The target is a MoaD/ThiS family protein from Bacillota. Its binding site is a largely hydrophobic patch of helix and loop, with polar and charged residues at the rim.

Target sequence: MQVKIKVYPPPFIKADALDQDNFIEIDEGGTLRQIYQKLKIPLFLSPFIYSTVNYKKTNLDTSLKKGDIVSFISFMSGG

The starting binder is an antibody Fv: VH: EVQLQESGPGLVKPSETLSLTCTVSGDSVTRNAWNWIRQPPGRALEWMGYISSSGDTLYSLSLRSRITISRDTSKNQYSLRLSSVTAADTAMYYCALMTSRRLAFAYWGQGTTVTVSS VL: DIVLTQSPSSLSASVGDRVTITCRASESLTEILRRNNHWFQQKPGKAPKLLIYLVSKLDSGVPSRFSGSGSGTDFTLTISSLQPEDFATYYCQQGSDDSLTFGQGTKLEIK

This is the structural model for those sequences.
């Protein structure tokens, strides 16, 4: 069973996996890690990317449910 | 300055668990990304995995079923466990720090050799 | 997984020579991944040392005779005037979606 997740993607990627309203479908019980993967955000960079679920910083294996909002707020690069 | 030092047994029997600890000074294990990288004798470097500032882990696909990386913030240490070892796991093992500024392994420990042998 | 192929696998050169080592990724790279390519120097019995990060940036304390460049899937380390202390093995390293990969290494011997 698939659920819709609202996603505010980071500005440095193409968000081809999001629909026109910034939704993506994942299996029920899917995780923030799966959002990284579907958006093609490299997982090895996750320590340096500030991402939230429902405006709260969470870990990658947190389960998502229908109506959750995932936001990618900042990215730190070498510099 | 950040310093990393590997410690643990240099000899592990086949089928047992390899266990190493990295002691960190000059930075906190609650920041950046803390990695294990190994190098079999005469071979290329192999990234094994990391533990991040948030406590999230990422493991290389080839080791994912056998590897655990954890941290002890009170001792400013992070650790590697690799289960069911074979002779193929004989290598020099390094702890290494990936920093936000470089997004690269900027700091390395001096390495510790682990031999898997009966 | 991405395979990184370095060329050459080994070479011998004289002090003062210009040396070029190449690194090729086996797959196309997104813009963010292309930037995550780095070079390390490793001397016998020692841990690797970061030389070049993010394709072309010199790490602190690295001599200016070292430089890096890259485009597409191809990356290059250049030593403009080889010195005796540059005897080492050189590794490129590339980030991919869920992995960090090293090339097989290039052994540089100084005559």
């Amino acid at each position: 069973m698939q659920v819709k997740i609202k996603v505010y993607p980071p500005p440095f990627i193409k968000a081809d996996a999001l629909d026109q309203d910034n939704f993506i479908e994942i299996d029920e019980g899917g995780t923030l890690r799966q959002i990284y993967q579907k958006l093609k955000i490299p997982l090895f960079l996750s320590p340096f990317i500030y991402s939230t679920v429902n405006y709260k910083k969470t870990n990658l294996d947190t389960s998502l449910k229908k109506g959750d909002i995932v936001s990618f707020i900042s990215f730190m690069s070498g510099g | 300055e950040v310093q990393l030092q590997e410690s643990g047994p240099g000899l592990v029997k086949p089928s047992e668990t390899l266990s190493l600890t990295c002691t960190v000074s000059g930075d906190s294990v609650t920041r950046n990304a803390w990695n294990w990288i190994r190098q079999p004798p005469g071979r290329a470097l192999e990234w094994m995995g990391y533990i991040s500032s948030s406590g999230d882990t990422l493991y290389s696909l080839s080791l994912r079923s056998r590897i655990t990386i954890s941290r002890d913030t009170s001792k400013n240490q992070y650790s590697l466990r690799l289960s069911s070892v074979t002779a193929a796991d004989t290598a020099m093992y390094y702890c290494a720090l990936m920093t936000s500024r470089r997004l690269a392994f900027a700091y390395w420990g001096q390495g510790t050799t682990v031999t898997v042998s009966s | 997984d991405i395979v990184l192929t370095q060329s050459p696998s080994s070479l011998s050169a004289s002090v003062g020579d210009r040396v070029t080592i190449t690194c090729r990724a086996s797959e196309s790279l997104t813009e963010i991944l292309r930037r995550n390519n780095h070079w390390f120097q490793q001397k016998p019995g020692k841990a690797p040392k970061l030389l070049i990060y993010l394709v072309s940036k010199l790490d602190s304390g690295v001599p200016s005779r070292f430089s890096g460049s890259g485009s597409g899937t191809d990356f290059t380390l250049t030593i403009s005037s080889l010195q005796p202390e540059d005897f080492a093995t050189y590794y490129c390293q590339q980030g991919s979606d869920d992995s960090l990969t090293f090339g097989q290494g290039t052994k540089l011997e100084i005559k």

Every structure and binding outcome here comes from prediction, with nothing measured. Numbering runs sequentially along each chain. Binder residues are marked heavy or light, and unmarked residues belong to the target. Each mutant is compared with the parent sequence, the best design up to that point.

The first mutant is light L54F/D98S/S99N. Light Leu54 rests against Gly78, while light Asp98 and Ser99 graze Leu43 and Phe44, respectively. The mutant ranks worse. None of the new residues keeps a steady hold on the target, which may explain the loss.

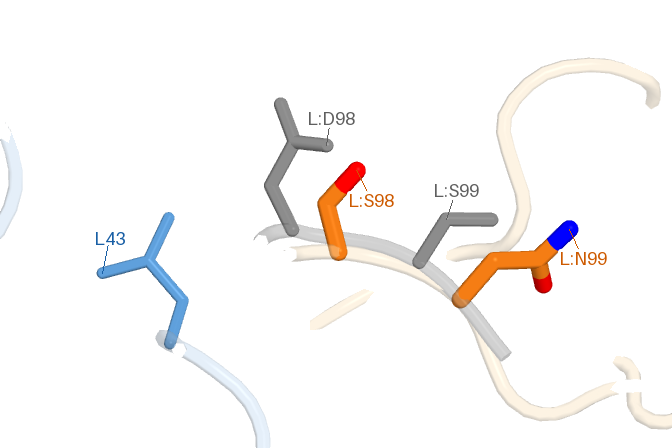
Light D98S/S99N near Leu43, with old side chains in gray, new ones in orange and target residues in blue. In every panel, a dashed line is a polar contact in that particular model; the discussion ignores those that don't recur across predictions.

Light I32V/L33M/D97E alters an isoleucine touching Phe12, Pro42, Leu45 and Phe75, a leucine touching Pro42 and Phe44, and an aspartate hydrogen-bonded to Leu43, backbone to backbone. Predicted binding is about the same, and the parent sequence stays. Light Val32 and Met33 reach only Pro42, suggesting that the other contacts are dispensable. Light Glu97 keeps the backbone bond.

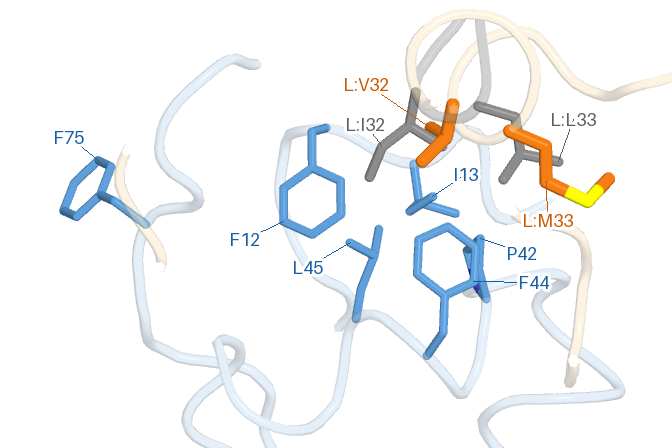
Light I32V/L33M with Phe12, Ile13, Pro42, Phe44, Leu45 and Phe75.

Heavy D56T/L103A comes with light L33I. Heavy Asp56 lies against Asn59 and Leu60 and hydrogen-bonds to the latter's backbone. Heavy Leu103 covers Leu45, Phe48 and Ser77, and light Leu33 meets Pro42 and Phe44. The result is a predicted loss. Heavy Thr56 retains the Leu60 interactions and light Ile33 retains Pro42, but heavy Ala103 only brushes Phe48. Reduced hydrophobic burial probably outweighs new hydrogen bonds to the Phe44 backbone elsewhere.

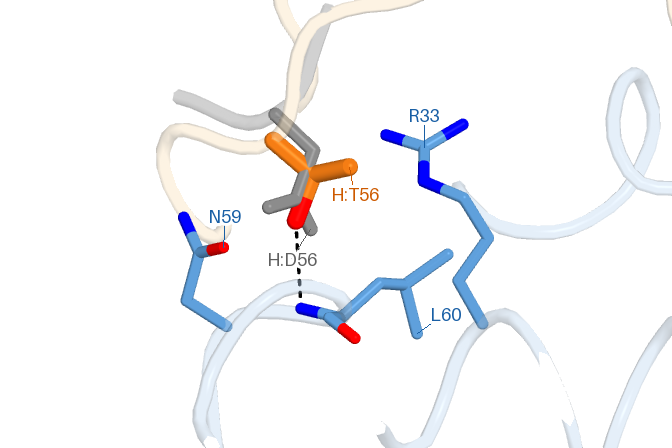
Heavy D56T beside Arg33, Asn59 and Leu60.

Heavy R101G and light D97Y replace residues that form backbone hydrogen bonds, the arginine with Gly78 and Gly79 and the aspartate with Leu43. This mutant is a better predicted binder and becomes the parent sequence. Heavy Gly101 gives up its bonds, whereas light Tyr97 keeps its own and adds contact with Lys40 and Pro42. The heavy Thr57 backbone also bonds to Arg33. An aromatic ring suits proline and the aliphatic stem of lysine, a plausible source of the gain, although neither swap is tested alone.

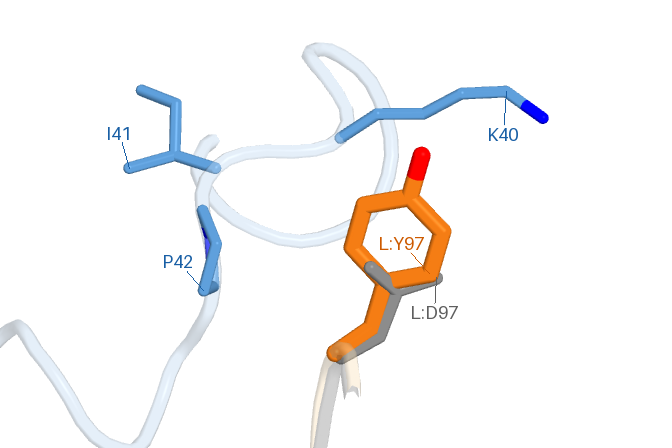
Light D97Y beside Lys40, Ile41 and Pro42.

Heavy Y50Q removes a ring that sits against Phe44 and Pro47, along with hydrogen bonds to Ser46 and the Leu43 backbone. The mutant ranks better and is carried forward. The glutamine hardly reaches the target, but heavy Ala33 now meets Phe48 and heavy Met98 meets Phe44. Despite its contacts, the tyrosine may have kept its neighbours from settling against the helix.

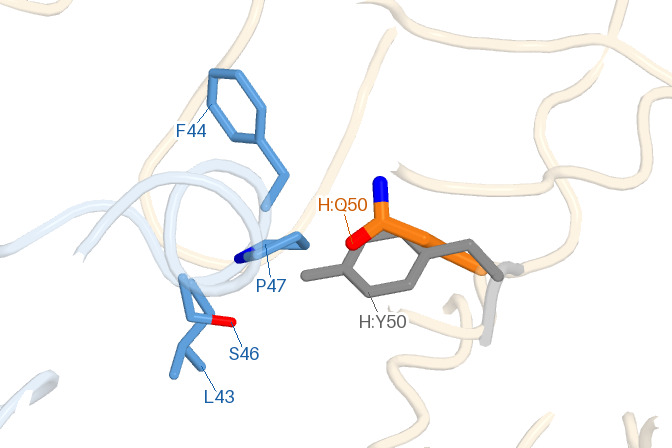
Heavy Y50Q with Leu43, Phe44, Ser46 and Pro47.

Heavy T30S joins light T30D/N36F. Neither threonine has a steady target contact, while light Asn36 touches Phe44. The outcome is a predicted gain, and all three swaps are kept. Light Phe36 spans Phe44 and Leu45, and heavy Leu103 picks up Met76, though light Ile32 loses Leu45 and light Leu33 loses Phe44. The other two new residues make no steady contact, so replacing a polar amide on a hydrophobic surface is the likeliest, though unproven, explanation.

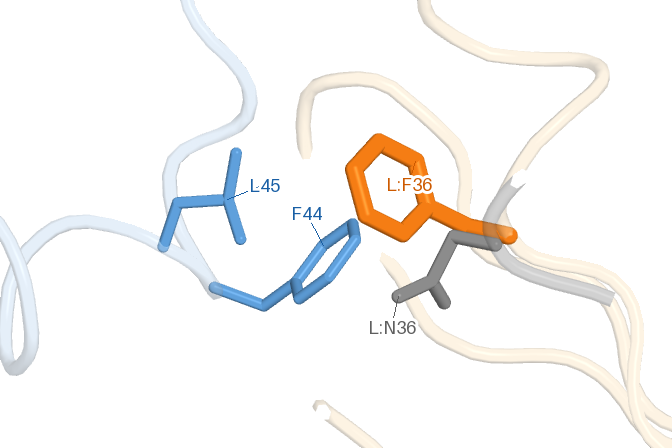
Light N36F beside Phe44 and Leu45.

Heavy D56F/M98T with light Y97F changes the aspartate at Asn59 and Leu60, the methionine at Phe44 and Phe48, and the tyrosine at Lys40, Pro42 and Leu43. The mutant ranks far worse. Light Phe97 preserves the tyrosine's contacts, so suspicion falls on the heavy swaps: heavy Phe56 loses Asn59 and the Leu60 hydrogen bond, and heavy Thr98 loses Phe44. A new salt bridge from light Asp30 to Lys40 does not compensate.

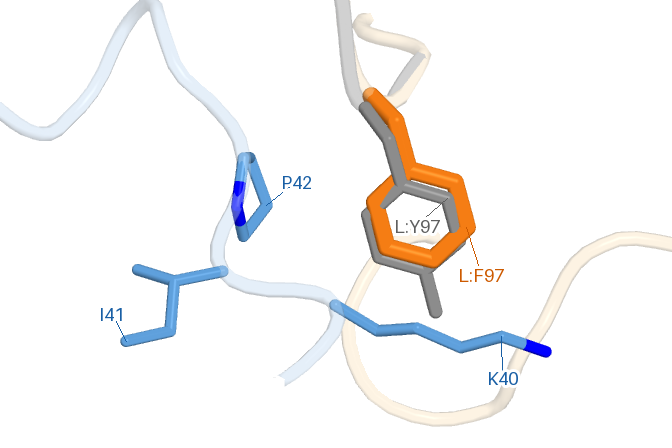
Light Y97F beside Lys40, Ile41 and Pro42.

Light F36M exchanges the ring lying over Phe44 and Leu45 for a flexible thioether. The ranking is essentially unchanged, and phenylalanine stays. Methionine reaches the same pair, suggesting that nonpolar bulk serves here whether or not it is aromatic.

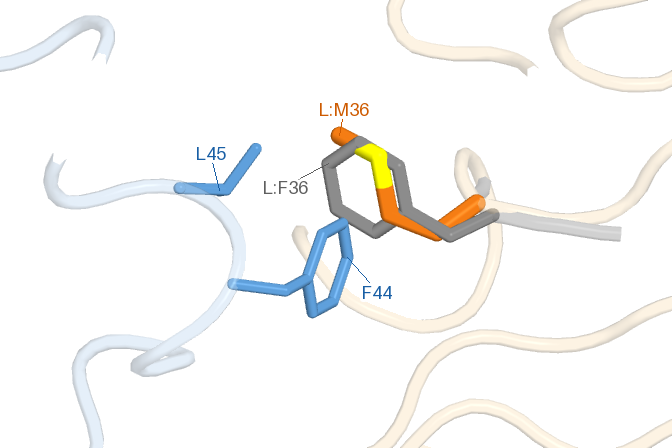
Light F36M beside Phe44 and Leu45.

In heavy S54D/A104T, the original serine skims Asn59 and the alanine has no steady partner. The mutant ranks level with the parent sequence and is set aside. Heavy Asp54 forms a salt bridge with Lys57, heavy Thr104 stays out of contact, and light Leu33 loses Pro42. An ion pair at the rim may only just repay the cost of shedding water.

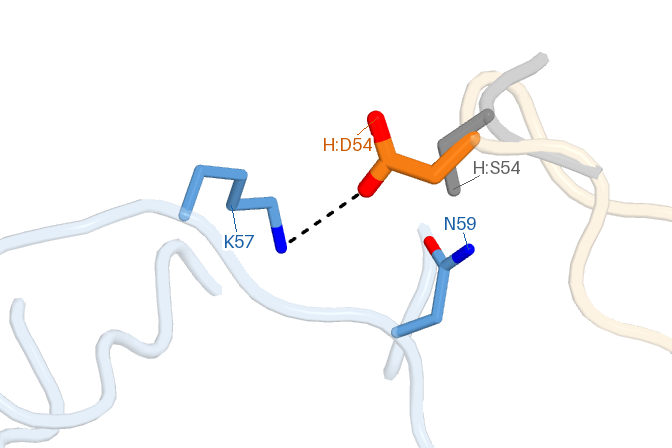
Heavy S54D near Lys57 and Asn59.

Heavy Q50W and light G95L enlarge two residues that only graze the target, the glutamine at Leu43, Phe44 and Pro47 and the glycine at Phe44. This is a far poorer predicted binder. Both new side chains meet Phe44, and the tryptophan also meets Pro47, but heavy Ala33 loses Phe48 and heavy Leu103 loses Met76. Crowding is a likely cause, as with tyrosine at heavy position 50, though either swap could be responsible.

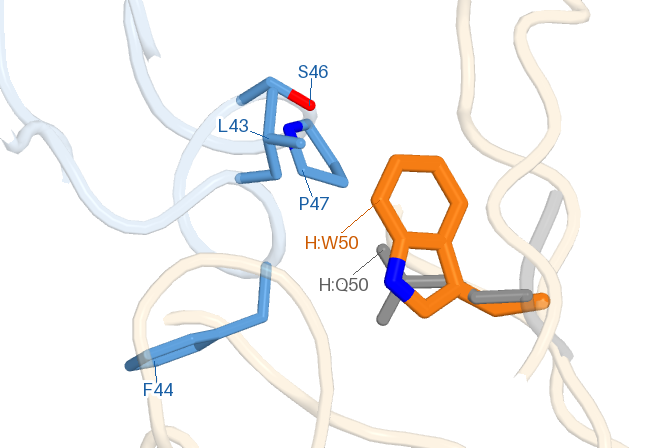
Heavy Q50W with Leu43, Phe44, Ser46 and Pro47.

Heavy Q50Y with light Y97D restores two starting residues, replacing the loosely engaged glutamine and the ring beside Lys40 and Pro42. A large predicted loss follows. Heavy Tyr50 recovers its hydrogen bonds, but light Asp97 offers only backbone bonds, and heavy Leu103 leaves Leu45. The pair seems to return bulk to a tight spot while removing it from a useful one.

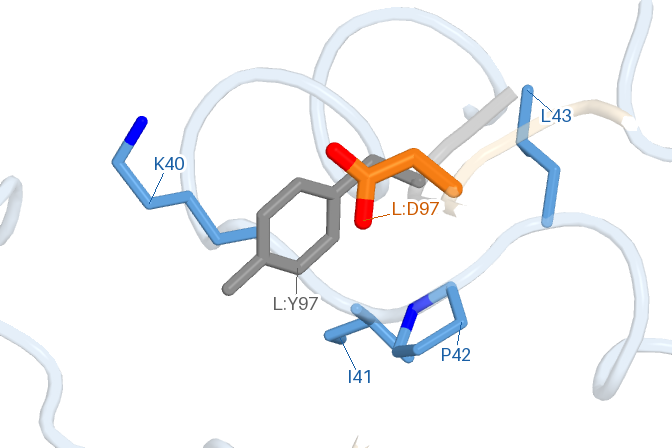
Light Y97D with Lys40, Ile41, Pro42 and Leu43.

Heavy N32R/T57F alters an asparagine at the fringe of Pro47 and Phe48 and a threonine whose backbone bonds to Arg33. Predicted binding hardly moves, and the parent sequence stands. Both positions keep their contacts, presumably because these depend little on the side chain. An added bond from heavy Gln50 to the Phe44 backbone brings no evident benefit.

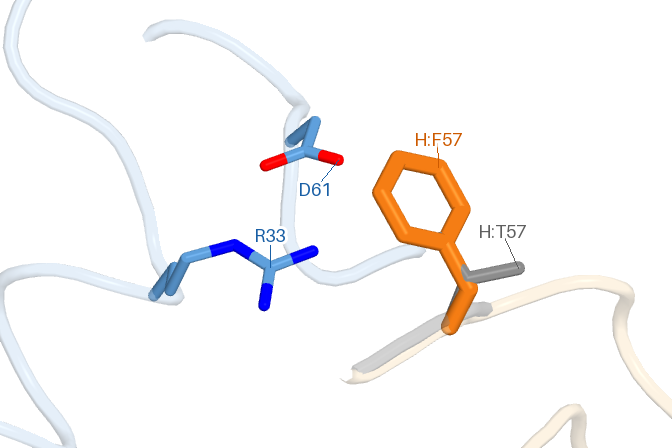
Heavy T57F near Arg33 and Asp61.

Heavy D56G/L58R replaces the aspartate at Asn59 and Leu60 and a leucine lying against Leu43 and Phe44. The mutant ranks far worse. Heavy Gly56 has no steady contact, and the bond from heavy Thr57 to Arg33 disappears. Heavy Arg58 keeps the leucine's partners and adds Leu60, but brings a charge among hydrophobic groups. The lost anchoring, the charge or both could be to blame.

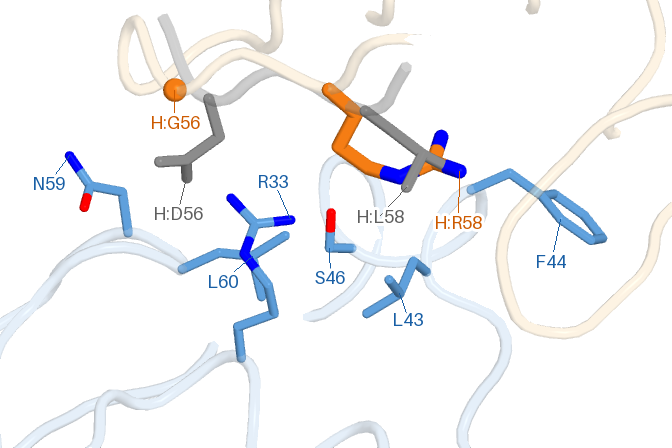
Heavy D56G/L58R with Arg33, Leu43, Phe44, Ser46, Asn59 and Leu60.

Heavy S53Y/S54D and light S96E change three serines: the first has no steady contact, the second brushes Asn59, and the third skims Pro42 and Phe44. The mutant is a comparable predicted binder and is not adopted. Heavy Tyr53 reaches Pro47 and Met76, heavy Asp54 pairs with Lys57 and bonds to Asn59, and light Glu96 remains marginal. The contacts do not explain why no gain follows.

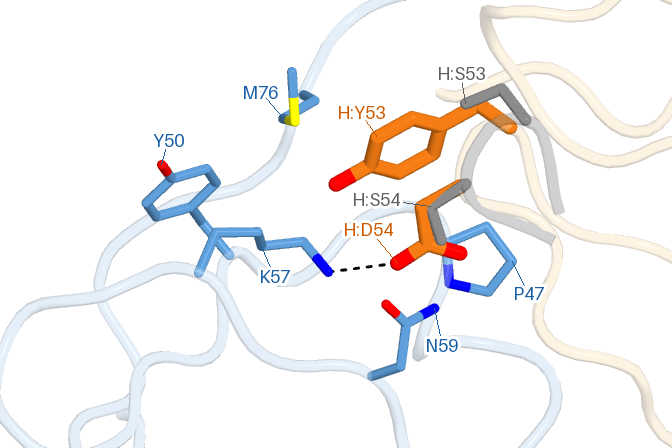
Heavy S53Y/S54D with the target's Pro47, Tyr50, Lys57, Asn59 and Met76.

Heavy Q50Y is combined with light Y97D/D98S. The glutamine grazes the helix, the tyrosine lies along Lys40 and Pro42, and light Asp98 just reaches Leu43. The predicted loss is large. Heavy Tyr50 regains its old contacts and light Ser98 settles against Leu43, but light Asp97 keeps only the backbone bond. The serine apparently cannot offset the two reversions.

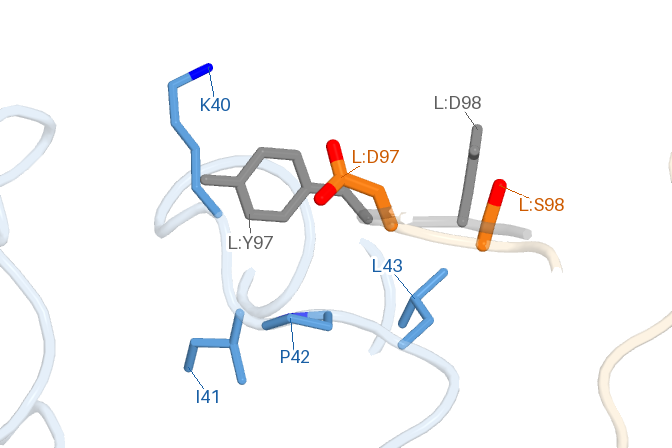
Light Y97D/D98S with Lys40, Ile41, Pro42 and Leu43.

The best design overall carries heavy T30S/Y50Q/R101G and light T30D/N36F/D97Y. It is a far better predicted binder than the starting Fv, with a confidently modelled interface.

Final sequence: VH: EVQLQESGPGLVKPSETLSLTCTVSGDSVSRNAWNWIRQPPGRALEWMGQISSSGDTLYSLSLRSRITISRDTSKNQYSLRLSSVTAADTAMYYCALMTSGRLAFAYWGQGTTVTVSS VL: DIVLTQSPSSLSASVGDRVTITCRASESLDEILRRFNHWFQQKPGKAPKLLIYLVSKLDSGVPSRFSGSGSGTDFTLTISSLQPEDFATYYCQQGSYDSLTFGQGTKLEIK

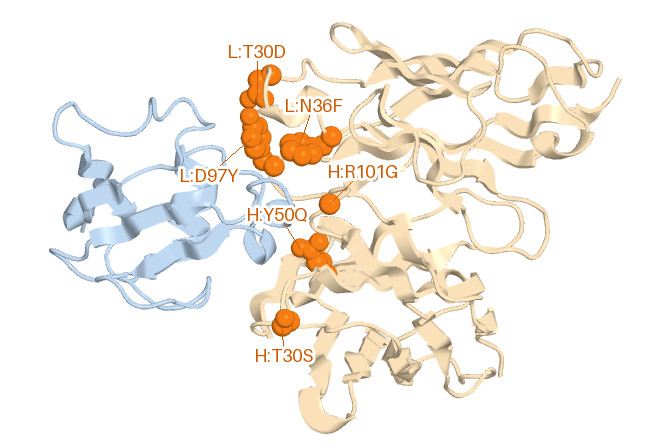
The final complex, with the target in pale blue, the binder in pale orange and side chains that differ from the start as orange spheres.

The predictions favor a close, nonpolar fit around the target's stretch from Pro42 to Phe48. Heavy Ala33, Leu58, Met98 and Leu103 supply much of it, together with light Leu100 and either phenylalanine or methionine at light position 36. At the edges, they favor tyrosine at light position 97 against Lys40 and Pro42, and aspartate at heavy position 56 beside Asn59 and Leu60, although both preferences rest on combined swaps.

The clearest single preference is for glutamine over tyrosine at heavy position 50. Large rings there are best avoided, as, less certainly, are a charge at heavy position 58 and shorter side chains at heavy positions 98 and 103. Extra salt bridges at the rim bring no evident predicted gain, so the fit over the hydrophobic centre comes first.